# Redesigning a nanobody against a pyrin domain-containing protein

The target is a pyrin domain-containing protein from Osteoglossiformes.

Target sequence, possibly one domain of the protein: MPKTVKDCLIDTFDDLDDVEFKKFKSKLVDRKEEPRIRKGTVQNADKLDLIDKLVSTFTEKDAGQVTVDILRSANFTQEANDLQKNLENVSMSFGLTGQSRPTYGPSAGCSTSMVNEKHFLDEHRTALIERVNNVNSILDRLLDKHILNSVSYSDISTLPNDQSKMRTLYNGPLKSCGNRGKDELFSILQDLQPYLMAELMNNKGDI

Starting nanobody, numbered sequentially rather than by an antibody scheme: DVQLQASGGGSVQAGGSLRLSCVASQNILTFLAMGWYRQVPGSQRERVALINRLMILYAGSVEGRFTISRDNAKNSIYLQMNNLKPEDSAVYYCRATGPYSYWGQGTQVTVSS

Predicted starting complex, target first:
């Protein structure tokens, strides 16, 4: 019997005690993005009520990821990682029409070697932090593109060196900006640091 | 969405030549690099040749026999394979590197002794 997204959420919330569950609800209400869940709709909800509310508000498609994000914001990192892994298993389980699954195949369609490519900026994080220079020019372009807000721009641009600026960019704004923001930084780096970008491709770590 | 279309594979006797082509769906100058990889069943995919702004790189086993080139007007890269050996038999894939790696479908090269 295949697990559903709801089943994964039930298992996750079963691992939370009352204090942790209250913290999760507080973080959920603090969430600013639409659609929002108001305090009055969840303050007296038990775990099953909350799961139903998450699914109805965000749909079954998105409820899992929203829950992962909130768990991480509440510092329940292990629970978030476990849920993320379980949700990936649910997605694989439901993706097969007819369920005529081959015998577990390491089949080319299920092979991860071609599907799990990391973003270039994530692949080369350490080298980019260590070697990118003139970071203020990069920050200027990120601000112009609205990837970086004025507060973050000011905070990062005044750091003492390029390594600190890049590390802070990676640990803060770049983590929260999604792939669109990473794509913009990739483009900026290709324009401003073309030889470094080409040199990173000469390494043999990419097989 | 980047699409790469590889072609030019086939069967050839040892010592023969083949030319592989890979056509991209967008301007190839926007990529950081492009290249050719090959894979024999049961083995990991290995890099055969890479072309970027700085240089061209070849695997040691093909240096002097294979030549990678590009035609920016046709959004294409090529692999001229000369003096082919049975050990060059593999599925050959083209790759383009942007924010992610993009792969073409393979084209089979078979070299008979």

Every structure and effect described here is a prediction, and none rests on a measurement.

## Trial 1: Leu54Ile

By the model's reckoning, the Leu54Ile variant is about as good a binder as the starting design, which remains the incumbent. In CDR2, either side chain rests against the target's helical Tyr195 and Ala198. The pose shifts and the binder's Trp103 meets the target's Ile207, with no clear benefit.

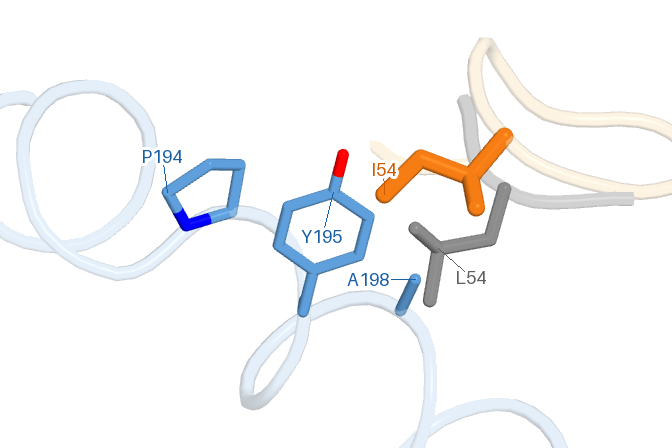
Leu54Ile near the target's Pro194, Tyr195 and Ala198, with the old side chain gray, the new one orange and target residues blue. These views use one predicted model apiece and draw its polar contacts as dashes; the discussion ignores those that don't recur across predictions.

## Trial 2: Thr97Val

The Thr97Val variant outperforms the incumbent in predicted binding and takes its place. Threonine at this CDR3 position touches the target's Met201, while valine reaches Phe120 too. Swapping a hydroxyl for a methyl probably suits these nonpolar neighbors. As the pose adjusts, the binder's Arg47 also gains a salt bridge to the target's Asp206, while its Ala33 eases away from Met201.

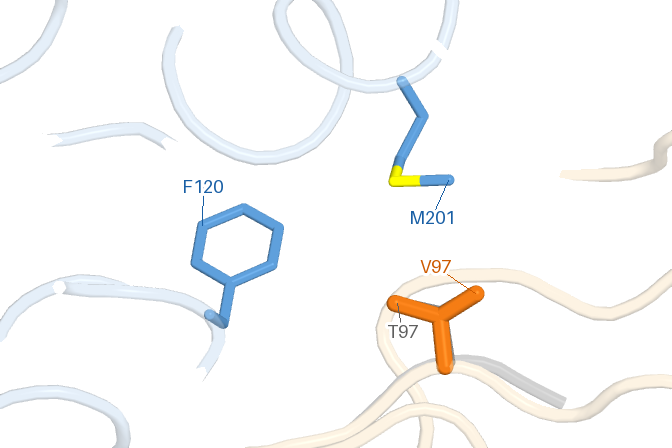
Thr97Val with the target's Phe120 and Met201.

## Trial 3: Ala33Arg

Modeling suggests that Ala33Arg greatly loosens binding relative to the incumbent. The small CDR1 alanine only grazes the target's Met201, and the variant cannot be placed reliably. A long, charged side chain may simply not fit there.

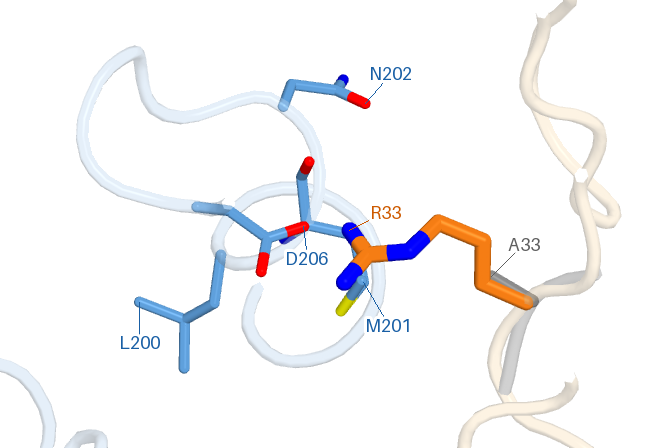
Ala33Arg overlaid on the earlier pose, near the target's Leu200, Met201, Asn202 and Asp206.

## Trial 4: Gly98Trp/Pro99Val/Tyr100His

The model makes Gly98Trp/Pro99Val/Tyr100His a weaker binder than the incumbent. In CDR3, tryptophan presses against the target's Phe186, which glycine only brushes, and valine preserves proline's contacts. Histidine keeps the target's His119 but trades tyrosine's wider packing and hydrogen bond to Asn179 for a bond to the Lys118 backbone. No single mutation can be blamed.

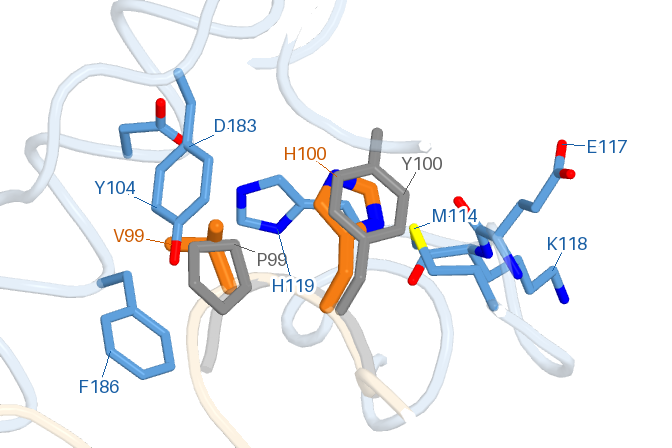
Pro99Val and Tyr100His amid target residues including Lys118, His119, Asp183 and Phe186.

## Trial 5: Arg53Leu

In predicted binding, Arg53Leu beats the incumbent and is carried forward. The CDR2 arginine lies against the target's Pro194, and leucine adds Tyr195. A nonpolar side chain plausibly suits these rings, and the gain comes even though the binder's Arg47 loses its salt bridge.

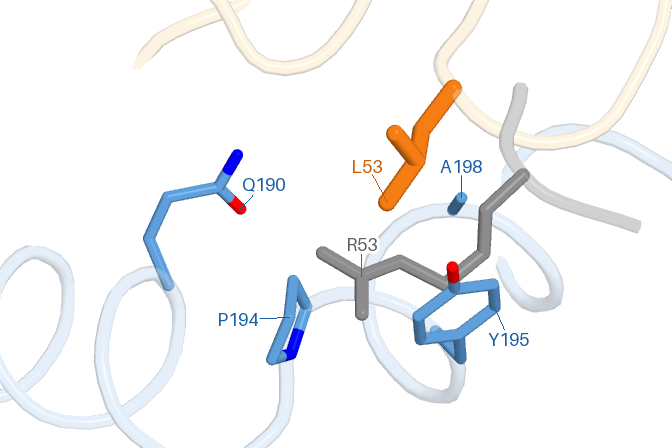
Arg53Leu with the target's Gln190, Pro194, Tyr195 and Ala198.

## Trial 6: Ser101Thr

The modeled complex suggests that Ser101Thr sharply loosens binding versus the incumbent. This CDR3 serine skims the target's Met114, and threonine skims Val115 and Glu117. The pose moves and the binder's Val97 loses the target's Phe120, but these modest changes hardly explain so large a drop.

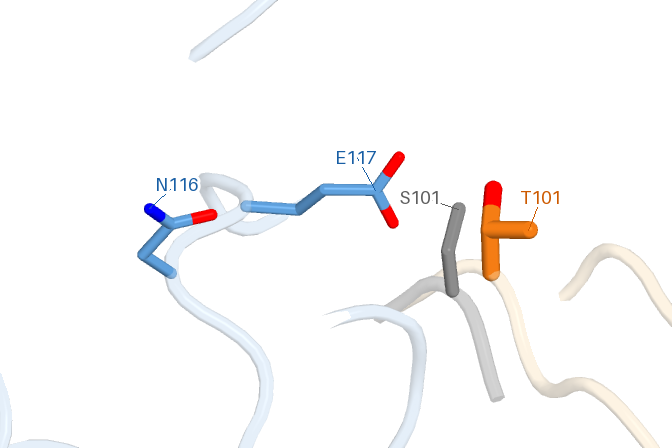
Ser101Thr beside the target's Asn116 and Glu117.

## Trial 7: Leu50Asp

By the model's estimate, Leu50Asp gives a far weaker binder than the incumbent. The CDR2 leucine sits against the target's Met201, whereas aspartate finds no lasting partner, and the binder's Val97 again leaves Phe120. Replacing a hydrophobic contact with a charge is the likely cost.

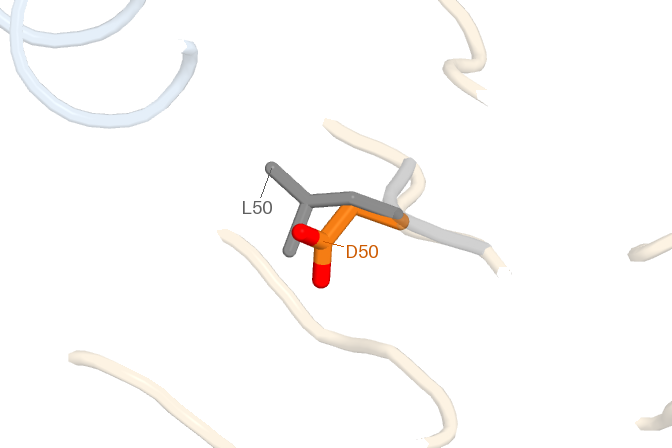
Leu50Asp, with no target residue close enough to draw.

## Trial 8: Ser101Asn

The Ser101Asn variant underperforms the incumbent in computed binding. Unlike serine, asparagine hydrogen-bonds to the target's Glu117, and the binder's Arg47 picks up the target's Ile207 while Val97 loses its Phe120 contact. The new hydrogen bonds bring no net gain, perhaps because they replace bonds to water.

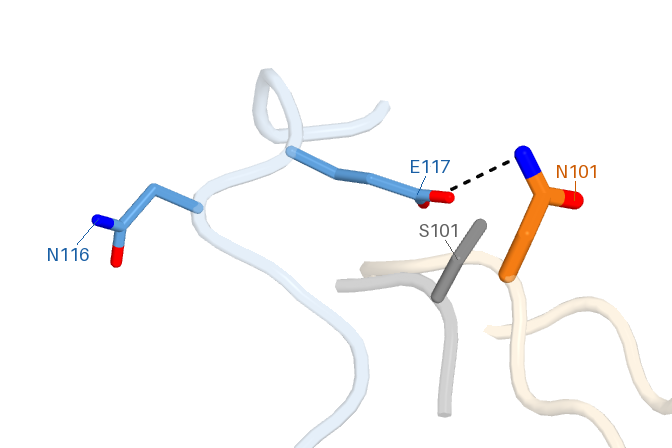
Ser101Asn beside the target's Asn116 and Glu117.

## Trial 9: Leu29Ser/Thr30Ser/Leu53Pro

The modeled complex suggests that Leu29Ser/Thr30Ser/Leu53Pro leaves binding about unchanged, so the incumbent stays. The CDR1 positions 29 and 30 make little or no contact before or after. Proline gives up leucine's hold on the target's Pro194 and Tyr195, and the binder's Leu54 loses the target's Glu199. New packing between the binder's Met55 and the target's Ala198 may compensate.

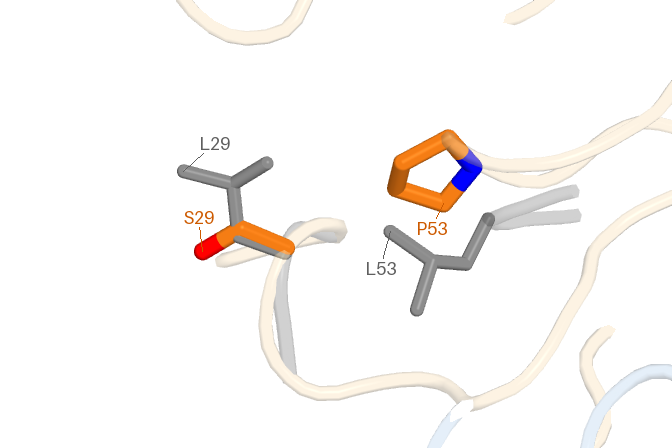
Leu53Pro and Leu29Ser, with no target residue near enough to show.

## Trial 10: Tyr100Met

The model rates Tyr100Met about as good a binder as the incumbent, which is retained. Tyrosine lies along the target's Lys118 and His119 and hydrogen-bonds to Asn179. Methionine loses that bond but extends the packing to the target's Val115 and Glu117, suggesting that broader contact with this loop can stand in for it.

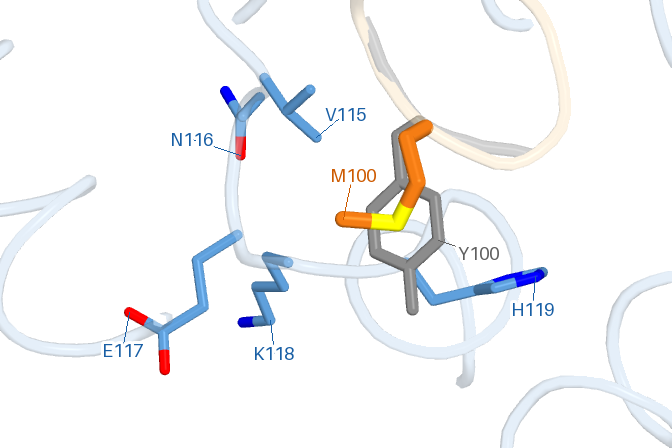
Tyr100Met along the target's Val115 to His119.

## Trial 11: Leu32Tyr/Met55Gln/Tyr102Leu

Predicted binding for Leu32Tyr/Met55Gln/Tyr102Leu falls far below the incumbent's, and no dependable pose emerges. The binder's Met55 and Tyr102 have only glancing contacts, but Leu32 in CDR1 nestles among the target's Phe120, Met197, Ala198 and Met201. Crowding by tyrosine is a reasonable suspect, though the trial does not isolate it.

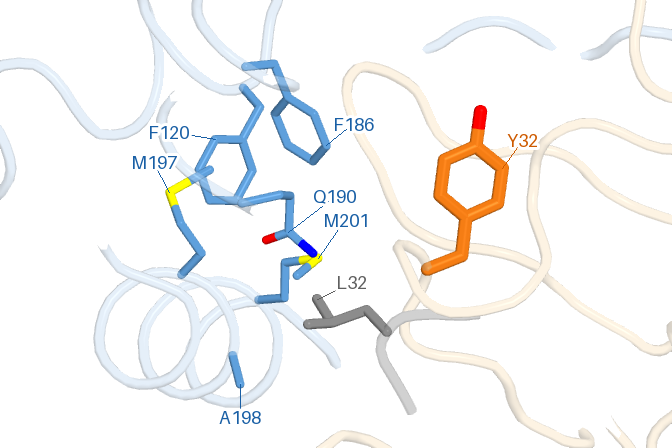
Leu32Tyr among target residues including Phe120, Phe186, Met197 and Met201.

## Trial 12: Tyr100Gly

The modeled complex points to much looser binding for Tyr100Gly than for the incumbent. Glycine forfeits both the packing against the target's Lys118 and His119 and the bond to Asn179, leaving faint contact with Met114 and Glu117. The binder's Val97 also slips off Phe120. Given methionine's result, position 100 appears to need a substantial side chain.

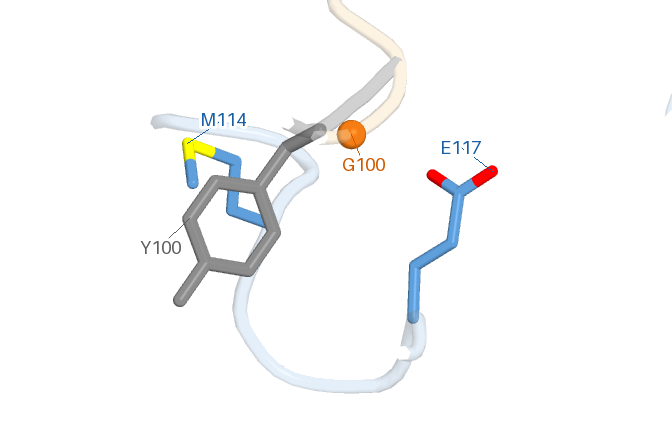
Tyr100Gly near the target's Met114 and Glu117.

## Trial 13: Leu57Ile

By the model's reckoning, Leu57Ile binds about as well as the incumbent and is not kept. Both isomers touch the target's Asn202 from CDR2. The binder's Arg47 regains its salt bridge to the target's Asp206, without evident advantage.

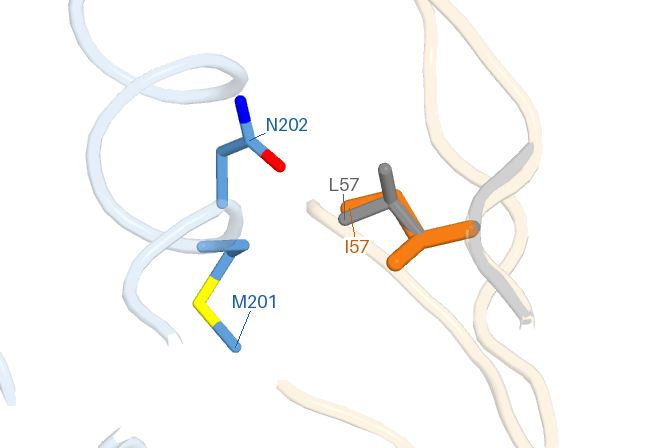
Leu57Ile near the target's Met201 and Asn202.

## Trial 14: Thr30Arg/Leu32Ile/Ser101Asn

The Thr30Arg/Leu32Ile/Ser101Asn variant surpasses the incumbent in predicted binding and replaces it. Ile32 keeps leucine's partners and adds the target's Phe186. Arg30 brushes the target's Phe186, Ser187 and Gln190, where threonine has no stable contact, and the backbones of the binder's Leu29 and Phe31 now hydrogen-bond to Gln190.

Asn101 bonds to the target's Glu117 as in trial 8, with similar changes at the binder's Arg47 and Val97. Since that mutation alone is unfavorable, the gain probably depends on one or both CDR1 mutations, whose effects cannot be separated.

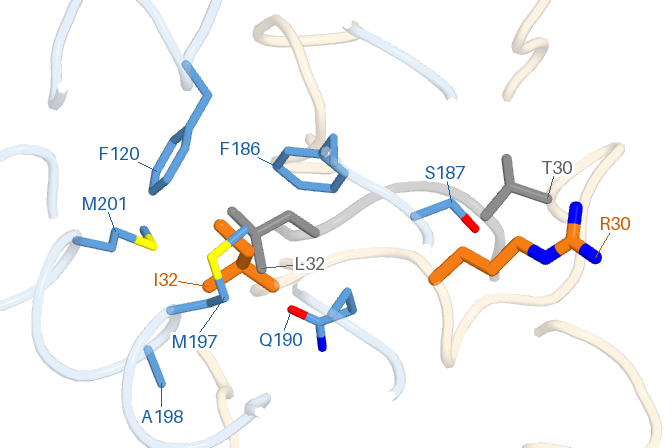
Leu32Ile and Thr30Arg with target residues including Phe120, Phe186, Gln190 and Met201.

## Trial 15: Gly98Ser

The modeled complex suggests that Gly98Ser greatly weakens binding versus the incumbent. Glycine lightly touches the target's Phe120 and Phe186, while serine sits firmly against Phe186. Despite some new contacts elsewhere, CDR1 loses its backbone bonds to the target's Gln190 and its packing against Met197. Even a small side chain may push the binder out of position.

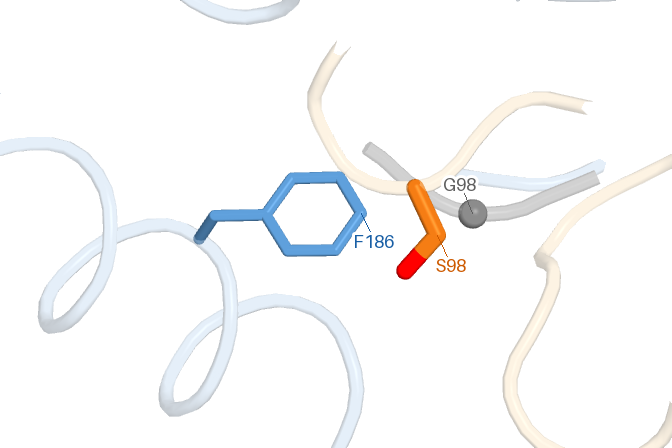
Gly98Ser beside the target's Phe186.

## Trial 16: Gly98Ile

The model judges Gly98Ile a far weaker binder than the incumbent. With no trustworthy pose, there are no new contacts to inspect, but the result fits a shortage of room beside the target's Phe186, or a CDR3 shape that requires glycine.

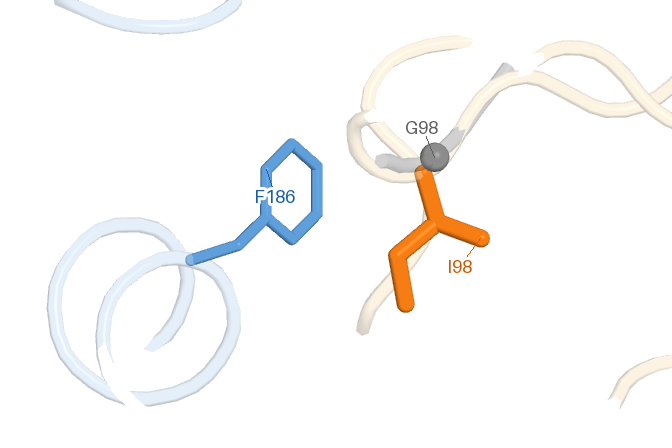
Gly98Ile overlaid on the earlier pose, beside the target's Phe186.

## What this target wants from a binder

The best design comes from trial 14. It carries Thr30Arg/Leu32Ile/Arg53Leu/Thr97Val/Ser101Asn and is predicted to bind far better than the starting nanobody, with a confidently modeled interface.

Final sequence: DVQLQASGGGSVQAGGSLRLSCVASQNILRFIAMGWYRQVPGSQRERVALINLLMILYAGSVEGRFTISRDNAKNSIYLQMNNLKPEDSAVYYCRAVGPYNYWGQGTQVTVSS

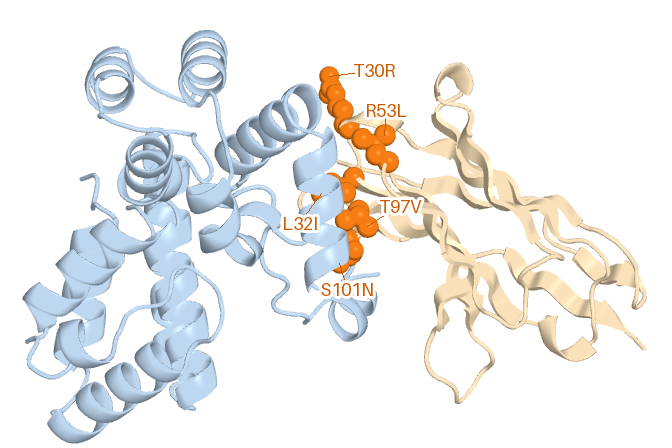
The final complex, with the target pale blue, the binder pale orange and side chains that differ from the start as orange spheres.

The predictions favor compact, nonpolar side chains against the target's helical surface around Phe120, Phe186, Met197 and Met201, supplied by the binder's Ile32, Ala33, Leu50 and Val97. Its Leu53 and Leu54 extend that packing toward the target's Tyr195, and positions 54 and 57 accept leucine or isoleucine. In CDR3, Pro99 pairs its backbone with the target's Phe120, and position 100 does best with a large side chain, tyrosine or methionine, along the target's Lys118 and His119.

Polar contacts surround this core: the CDR1 backbone meets the target's Gln190, while the binder's Asn52, Arg95 and Asn101 meet the target's Asn202, Asp206 and Glu117, respectively. Still, an added hydrogen bond or salt bridge does not reliably improve a design. The predictions argue against arginine at binder position 33, aspartate at 50, glycine at 100 and threonine at 101, and they favor keeping glycine at 98.